# Side-chain swaps in a minibinder against a CBS domain-containing protein

The target is a CBS domain-containing protein from Pseudomonadota.

Target sequence: MNTNLDRVMTANPACCTGDTPLRDVARMMVENDCGEIPVVDSRDSGRPVGVVTDRDIAVRMVAEGRDTASACASDCMSSPVTTVQNTASLADCAQAMEQNQIRRVVVVDDRGAVCGIVSQADIALAGHDRTTGEVVQQVSRPTAH

Starting binder sequence: PESLFEIFRRYGDLTPGTVRRLLDEYVAEGGAAELREAARRLEGEPDAYIYRRYIRMIRRALA

The predicted pose of the binder on its target:
């Protein structure tokens, strides 16, 4: 089944487990051109338990003085993870982002396994580029924070 | 290609699938040579590091 979410999201994002070294998580971000890696409880289940962002790595290294070689994703990840079903509307995704003050949500399939990731910018570009939404989207896009 | 890079600048948190889709559409419309030249030009700039992600993605799209 094709949905607007399926067309807009990044399908099958790179994911890690809680024991993945942070250095490897950061490498995944570079190699996959992203700033967010979902953490799953196991590769078999694919169920998200958290998310590591580039901001999380930067902040936790500074605040806690942690060496990336000695830390893992579970040490740095944000939880609980905000998810939407792959049947959700783009409006549902945007609302979840606004309510939780986040710029990205993880998309899960009917088994609860990660199948996608979508950002506020993805939605705005796809749905609101012909309307006043571009201005609102620009204001609400703090990528450096 | 200038308008494409302006989109990348303005929407700094696009996920990779959206960037790939935009690049693929541009290539399908015959813009591969322009993208290749734009990537080469940006790579030679002093601030090329800022665009390193997009340069890599352009190269993948043109491969």
């Amino acid at each position: 089944m094709n949905t607007n979410l399926d067309r807009v999201m990044t399908a099958n994002p790179a994911c890690c487990t809680g024991d993945t070294p942070l250095r490897d998580v950061a490498r995944m971000m570079v190699e996959n051109d992203c700033g967010e890696i979902p953490v799953v409880d196991s590769r078999d289940s694919g169920r998200p338990v958290g998310v590591v962002t580039d901001r999380d790595i930067a902040v936790r290294m500074v605040a806690e003085g942690r060496d990336t070689a000695s830390a893992c994703a579970s040490d740095c990840m944000s939880s609980p993870v905000t998810t939407v079903q792959n049947t959700a509307s783009l409006a549902d995704c945007a609302q979840a982002m606004e309510q939780n003050q986040i710029r990205r949500v993880v998309v899960v399939d009917d088994r609860g396994a990660v199948c996608g990731i979508v950002s506020q910018a993805d939605i705005a570009l796809a749905g609101h580029d012909r309307t006043t939404g571009e201005v609102v989207q620009q204001v609400s896009r703090p990528t450096a924070h | 290609p200038e308008s494409l890079f302006e989109i990348f600048r303005r929407y700094g948190d696009l996920t990779p699938g959206t960037v790939r889709r935009l690049l693929d559409e541009y290539v399908a419309e015959g813009g591969a040579a322009e993208l290749r030249e734009a990537a080469r030009r940006l790579e030679g700039e002093p601030d090329a590091y800022i665009y390193r992600r997009y340069i890599r993605m352009i190269r993948r799209a043109l491969a």

All structures and binding effects described here come from computation rather than measurement.

## T15A/G17L

Does the T15A/G17L design hold onto the target as well as the template (the best design so far, here the starting binder)?

No, it is predicted to hold on less well. In the template, the binder's loop residue Thr15 hydrogen-bonds to target Thr10 and Asp122, and its Gly17, in helix 2, makes a backbone hydrogen bond to Thr10. The variant has no reliable bound structure. The lost hydroxyl or the added bulk could be responsible, and neither swap is kept.

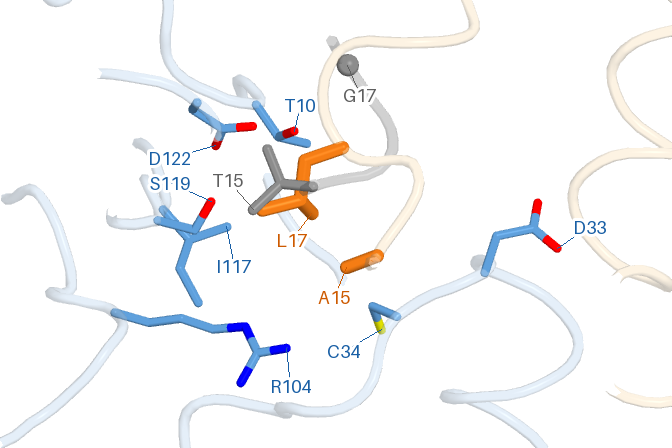
T15A/G17L laid onto the template's pose near target Thr10 and Asp122, with old side chains gray, new ones orange and target residues blue. Each close-up shows one of several predicted models, with close polar atoms joined by dashes; the text counts only contacts that most of the models share.

## T15D

True or false: the T15D design binds the target less tightly than the template does.

True, it is predicted to bind less tightly. Its placement is uncertain, but aspartate would put a negative charge where binder Thr15 bonds to the acidic target Asp122. Repulsion is a plausible cause, and Thr15 stays.

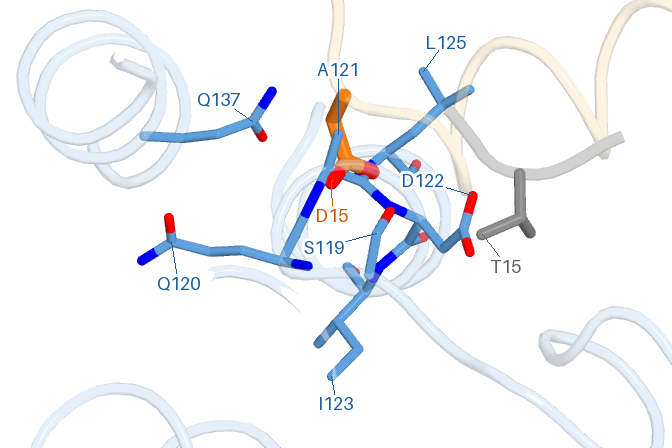
T15D laid onto the template's pose near target Ser119, Ala121 and Asp122.

## R53M

The R53M design and the template bind the target about equally: true or false?

False; the variant is predicted to bind worse. Arg53, in the binder's helix 4, rests against target Asp33 and hydrogen-bonds to its backbone. Methionine is also long but cannot donate that bond, which may explain why no dependable complex emerges. The swap is dropped.

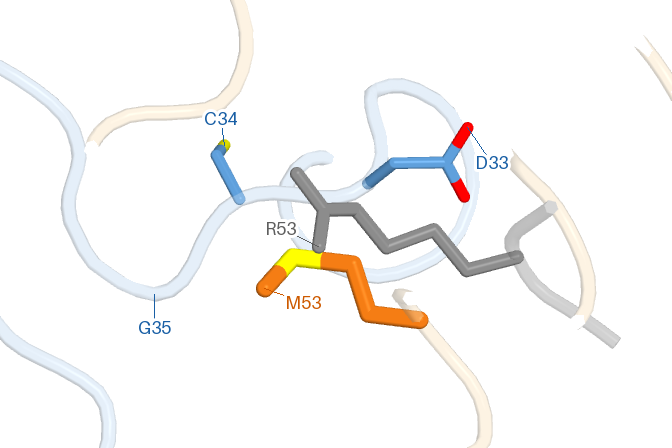
R53M with target Asp33, Cys34 and Gly35.

## P16G/R53Q

Imagine a design that differs from the template only by P16G/R53Q. How would its affinity compare?

Its predicted affinity is lower. Pro16, in the binder's helix 2, nestles against target Thr10, Asp33 and Cys34. Glycine gives up that ring's surface and rigidity, while glutamine shortens and neutralizes binder Arg53 beside target Asp33. The new contacts are unclear and the two effects cannot be separated. Neither swap is kept.

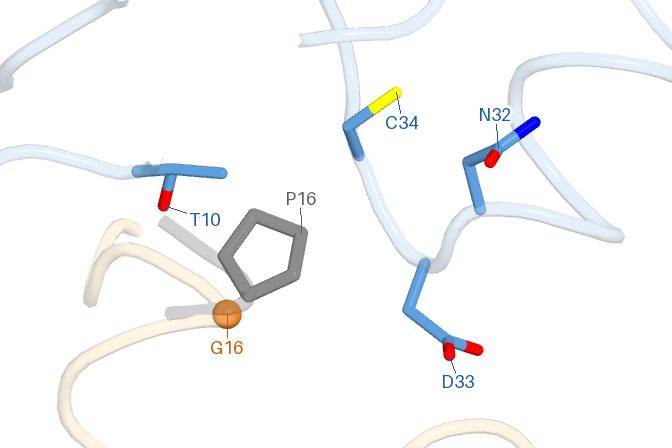
P16G laid onto the template's pose near target Thr10, Asp33 and Cys34.

## D13F

Does the D13F design still hold onto the target as well as before?

No, its computed hold is weaker. Binder Asp13, in the loop, makes a backbone hydrogen bond to target Ser119. Phenylalanine cannot be placed with confidence, but a nonpolar ring probably suits the nearby target Arg103 and Arg104 less than a carboxylate does. Asp13 stays.

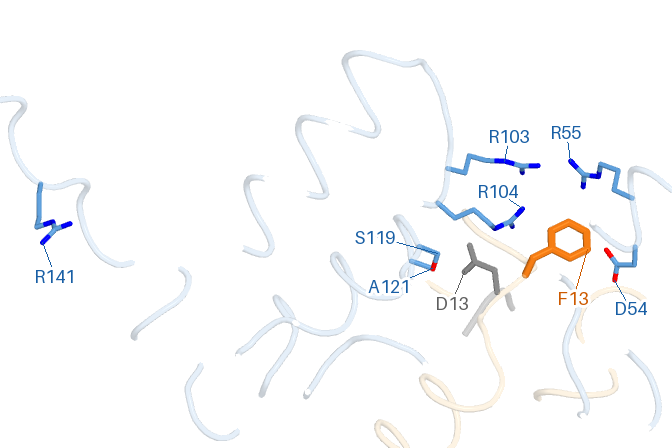
D13F with target Arg103, Arg104 and Ser119.

## R60T

True or false: the R60T design binds less tightly than the template.

True, according to the prediction. Arg60, in the binder's helix 4, forms a salt bridge with target Asp33 that short, neutral threonine cannot supply. That loss is the likely cause, although the variant's binding mode is unresolved. Arg60 is retained.

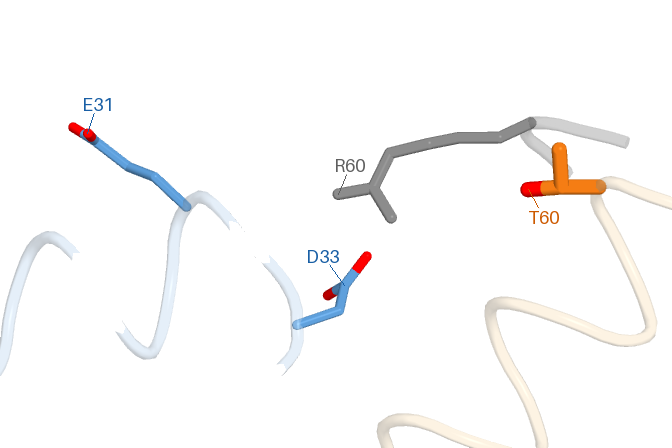
R60T with target Glu31 and Asp33.

## D13E/L14G

The D13E/L14G design and the template bind about equally: true or false?

False; modelled binding is worse. In the binder's loop, Asp13 has its backbone bond to target Ser119, and Leu14 covers target Ala121 and Leu125. Glycine could uncover this hydrophobic patch and loosen the loop, but no trustworthy structure shows it, and the longer acid may also matter. Both swaps are dropped.

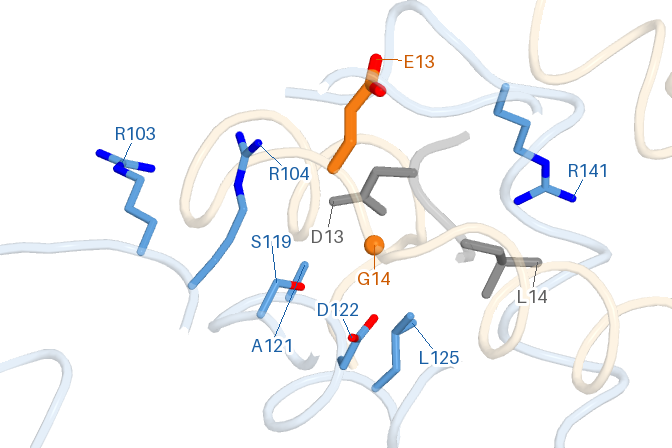
D13E/L14G with target Arg103, Arg104, Ala121 and Leu125.

## D13E

Imagine a design that differs from the template only by D13E. How would its affinity compare?

Its computed affinity is lower, even with binder Leu14 intact. Glutamate keeps the charge and adds a carbon, so side-chain length appears to matter. The original backbone bond to target Ser119 does not explain this, and the new contacts are uncertain. Asp13 stays.

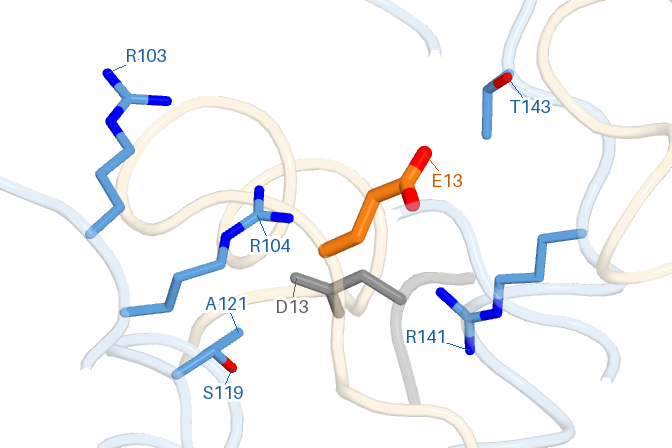
D13E with target Arg103, Arg104 and Ser119.

## D13Q/M57Y

Does the D13Q/M57Y design hold onto the target as well as the template?

No, it is expected to hold on less well. Glutamine removes binder Asp13's charge near target Ser119. In helix 4, a rigid tyrosine ring replaces the flexible Met57 that leans on target Asp33. Either change might disturb the fit, and no convincing complex is found. The template stands.

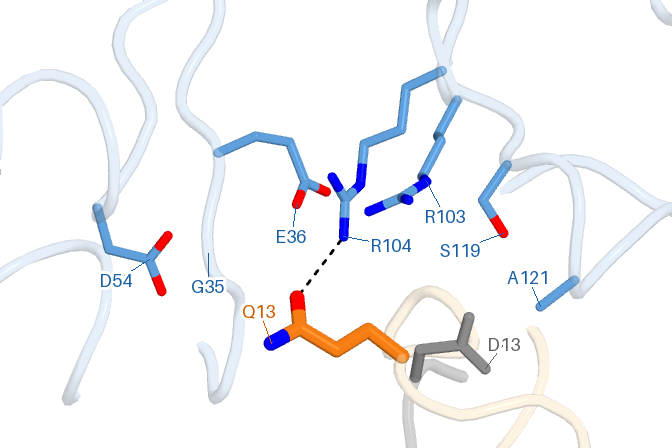
D13Q with target Arg103, Arg104 and Ser119.

## R9Y/R21E

True or false: the R9Y/R21E design binds less tightly than the template.

True, its predicted binding is weaker. Binder Arg9, in helix 1, has no lasting target contact, and binder Arg21, in helix 2, only grazes target Arg7. These contacts do not explain the result, and the variant cannot be positioned reliably. Both binder arginines stay.

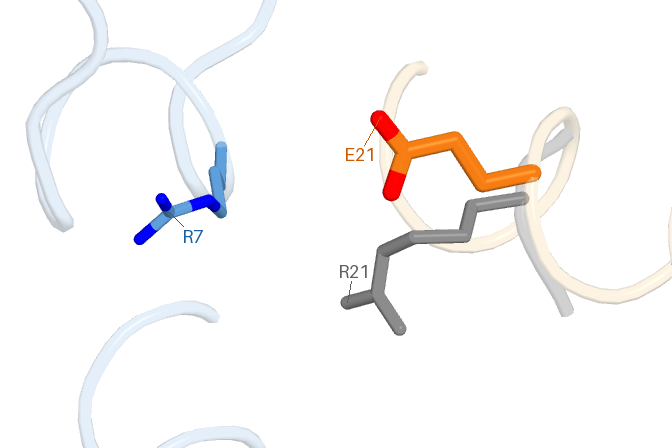
R21E laid onto the template's pose near target Arg7.

## L14Y/M57F

The L14Y/M57F design and the template bind about equally: true or false?

False; the variant is computed to bind worse. Aromatic rings replace binder Leu14, against target Ala121 and Leu125, and binder Met57, against target Asp33. Crowding at either site is conceivable, though the bound arrangement remains in doubt. Neither swap is kept.

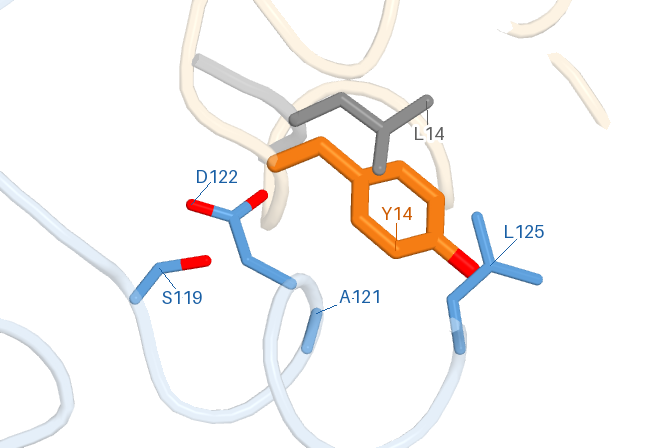
L14Y with target Ala121, Asp122 and Leu125.

## Y11I/L22I

Imagine a design that differs from the template only by Y11I/L22I. How would its affinity compare?

Its expected affinity is lower. The binder's loop residue Tyr11 lies over target Ala121 and Leu125, while its Leu22, in helix 2, just brushes Leu125. Isoleucine may lack tyrosine's reach, or its branching may strain helix 2. No reliable structure settles this, and the template is unchanged.

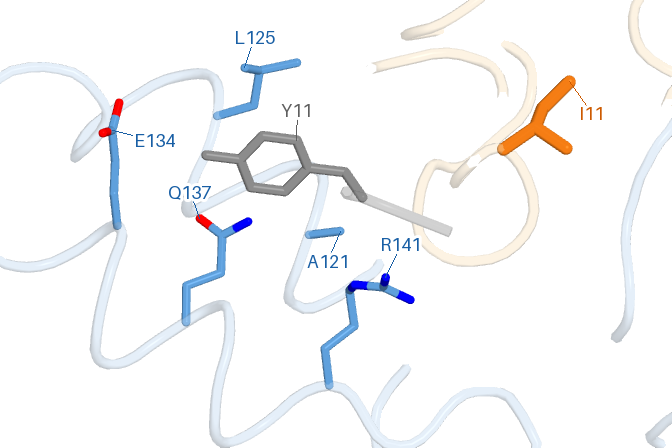
Y11I laid onto the template's pose near target Ala121 and Leu125.

## I7V

Does the I7V design still hold onto the target as well as before?

Yes, it is predicted to hold on about as well. Ile7, in the binder's helix 1, touches target Leu125, and valine keeps that contact. A smaller branched hydrophobic side chain seems sufficient, but with no clear gain the template retains Ile7.

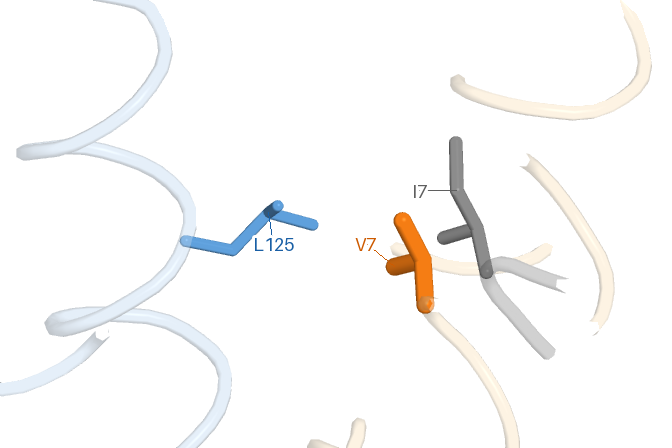
I7V with target Leu125.

## R10P/Y11F

True or false: the R10P/Y11F design binds less tightly than the template.

True, its modelled binding is weaker. Binder Arg10 makes no persistent target contact, but proline could distort helix 1. Phenylalanine keeps the ring that binder Tyr11 sets against target Ala121 and Leu125, losing only the hydroxyl. The variant's placement is unclear, and neither swap can be blamed alone. Both are dropped.

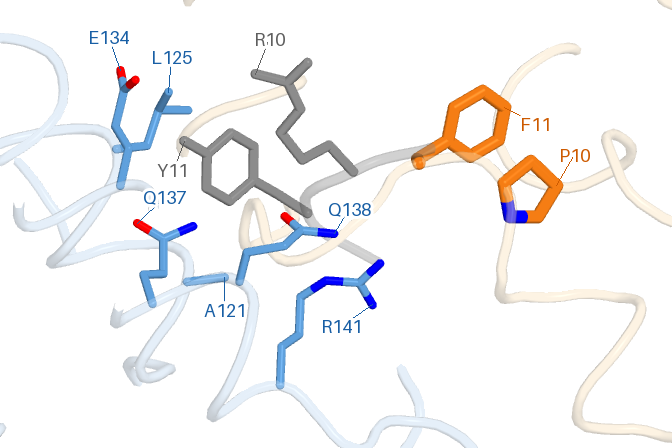
R10P/Y11F laid onto the template's pose near target Ala121 and Leu125.

## D47N/M57Q

The D47N/M57Q design and the template bind about equally: true or false?

False; the variant is predicted to bind far better. Binder loop position 47 has no stable target contact before or after. Binder Gln57 sits against target Asp33 as methionine did, and binder Arg53 gains a hydrogen bond to the backbone of target Cys34.

A slim polar amide may suit the charged Asp33 better than methionine or the aromatic rings tried earlier, while D47N removes a negative charge and could act indirectly. Neither swap is tested alone, so the credit belongs to the pair. This design becomes the template.

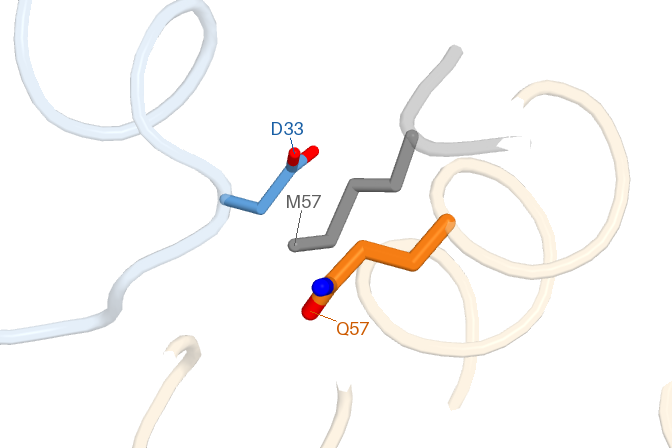
M57Q with target Asp33.

## G31R

Imagine a design that differs from the new template only by G31R. How would its affinity compare?

Its predicted affinity is much higher. Position 31, in the binder's helix 3, makes no sustained target contact as either glycine or arginine. The changes appear elsewhere: binder Ile7 trades target Leu125 for target Arg130, and binder Glu25 gains a salt bridge to Arg130.

Arginine favors helices more than glycine does, so it may steady the fold and adjust how neighboring helices meet the target, though the contacts do not establish this. The swap is kept.

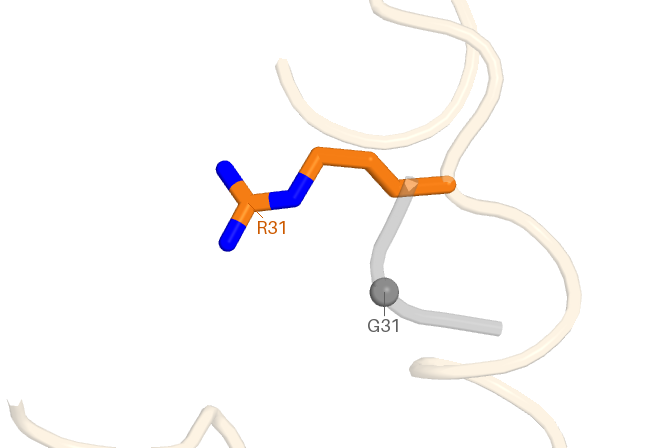
G31R, with no target residue close enough to be drawn.

## The design carrying G31R/D47N/M57Q

The best design overall has these three swaps and is predicted to bind far better than the start, with a confidently modelled interface.

Final binder sequence: PESLFEIFRRYGDLTPGTVRRLLDEYVAEGRAAELREAARRLEGEPNAYIYRRYIRQIRRALA

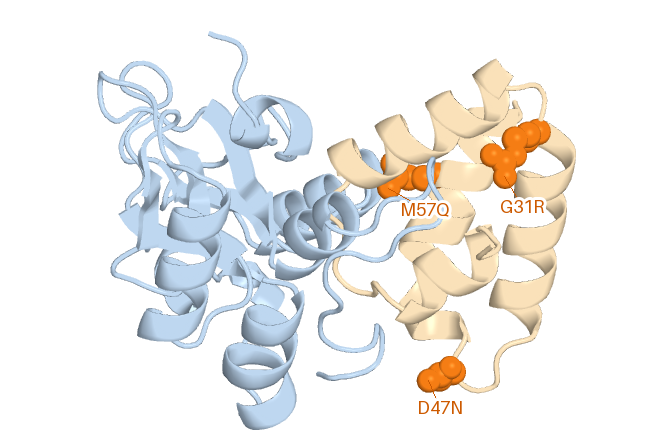
The final complex, with the target pale blue, the binder pale orange and side chains that differ from the start as orange spheres.

## What this target wants from a binder

The predictions favor a closely fitted, hydrogen-bonding center. Binder Thr15 and Thr18 offer hydroxyls to target Asp122, binder Pro16 meets target Cys34, and binder Gly17 makes a backbone bond to target Thr10. Binder position 13 favors a short acid, which in the final model forms salt bridges with target Arg103 and Arg104.

On one flank, they favor hydrophobic cover from binder Tyr11 and Leu14 around target Leu125, and an acid, binder Glu25, facing target Arg130. On the other, they favor binder Arg53, Arg56 and Arg60 with polar Gln57 around target Asp33. Positions outside the interface can matter too, as binder Arg31 suggests.

The predictions argue against an acid at binder position 15, a longer or aromatic side chain at 13, and giving up Arg53 or Arg60. Glycine at 14 or 16 and aromatic rings at 14 or 57 also look unfavorable, though that evidence comes only from paired swaps.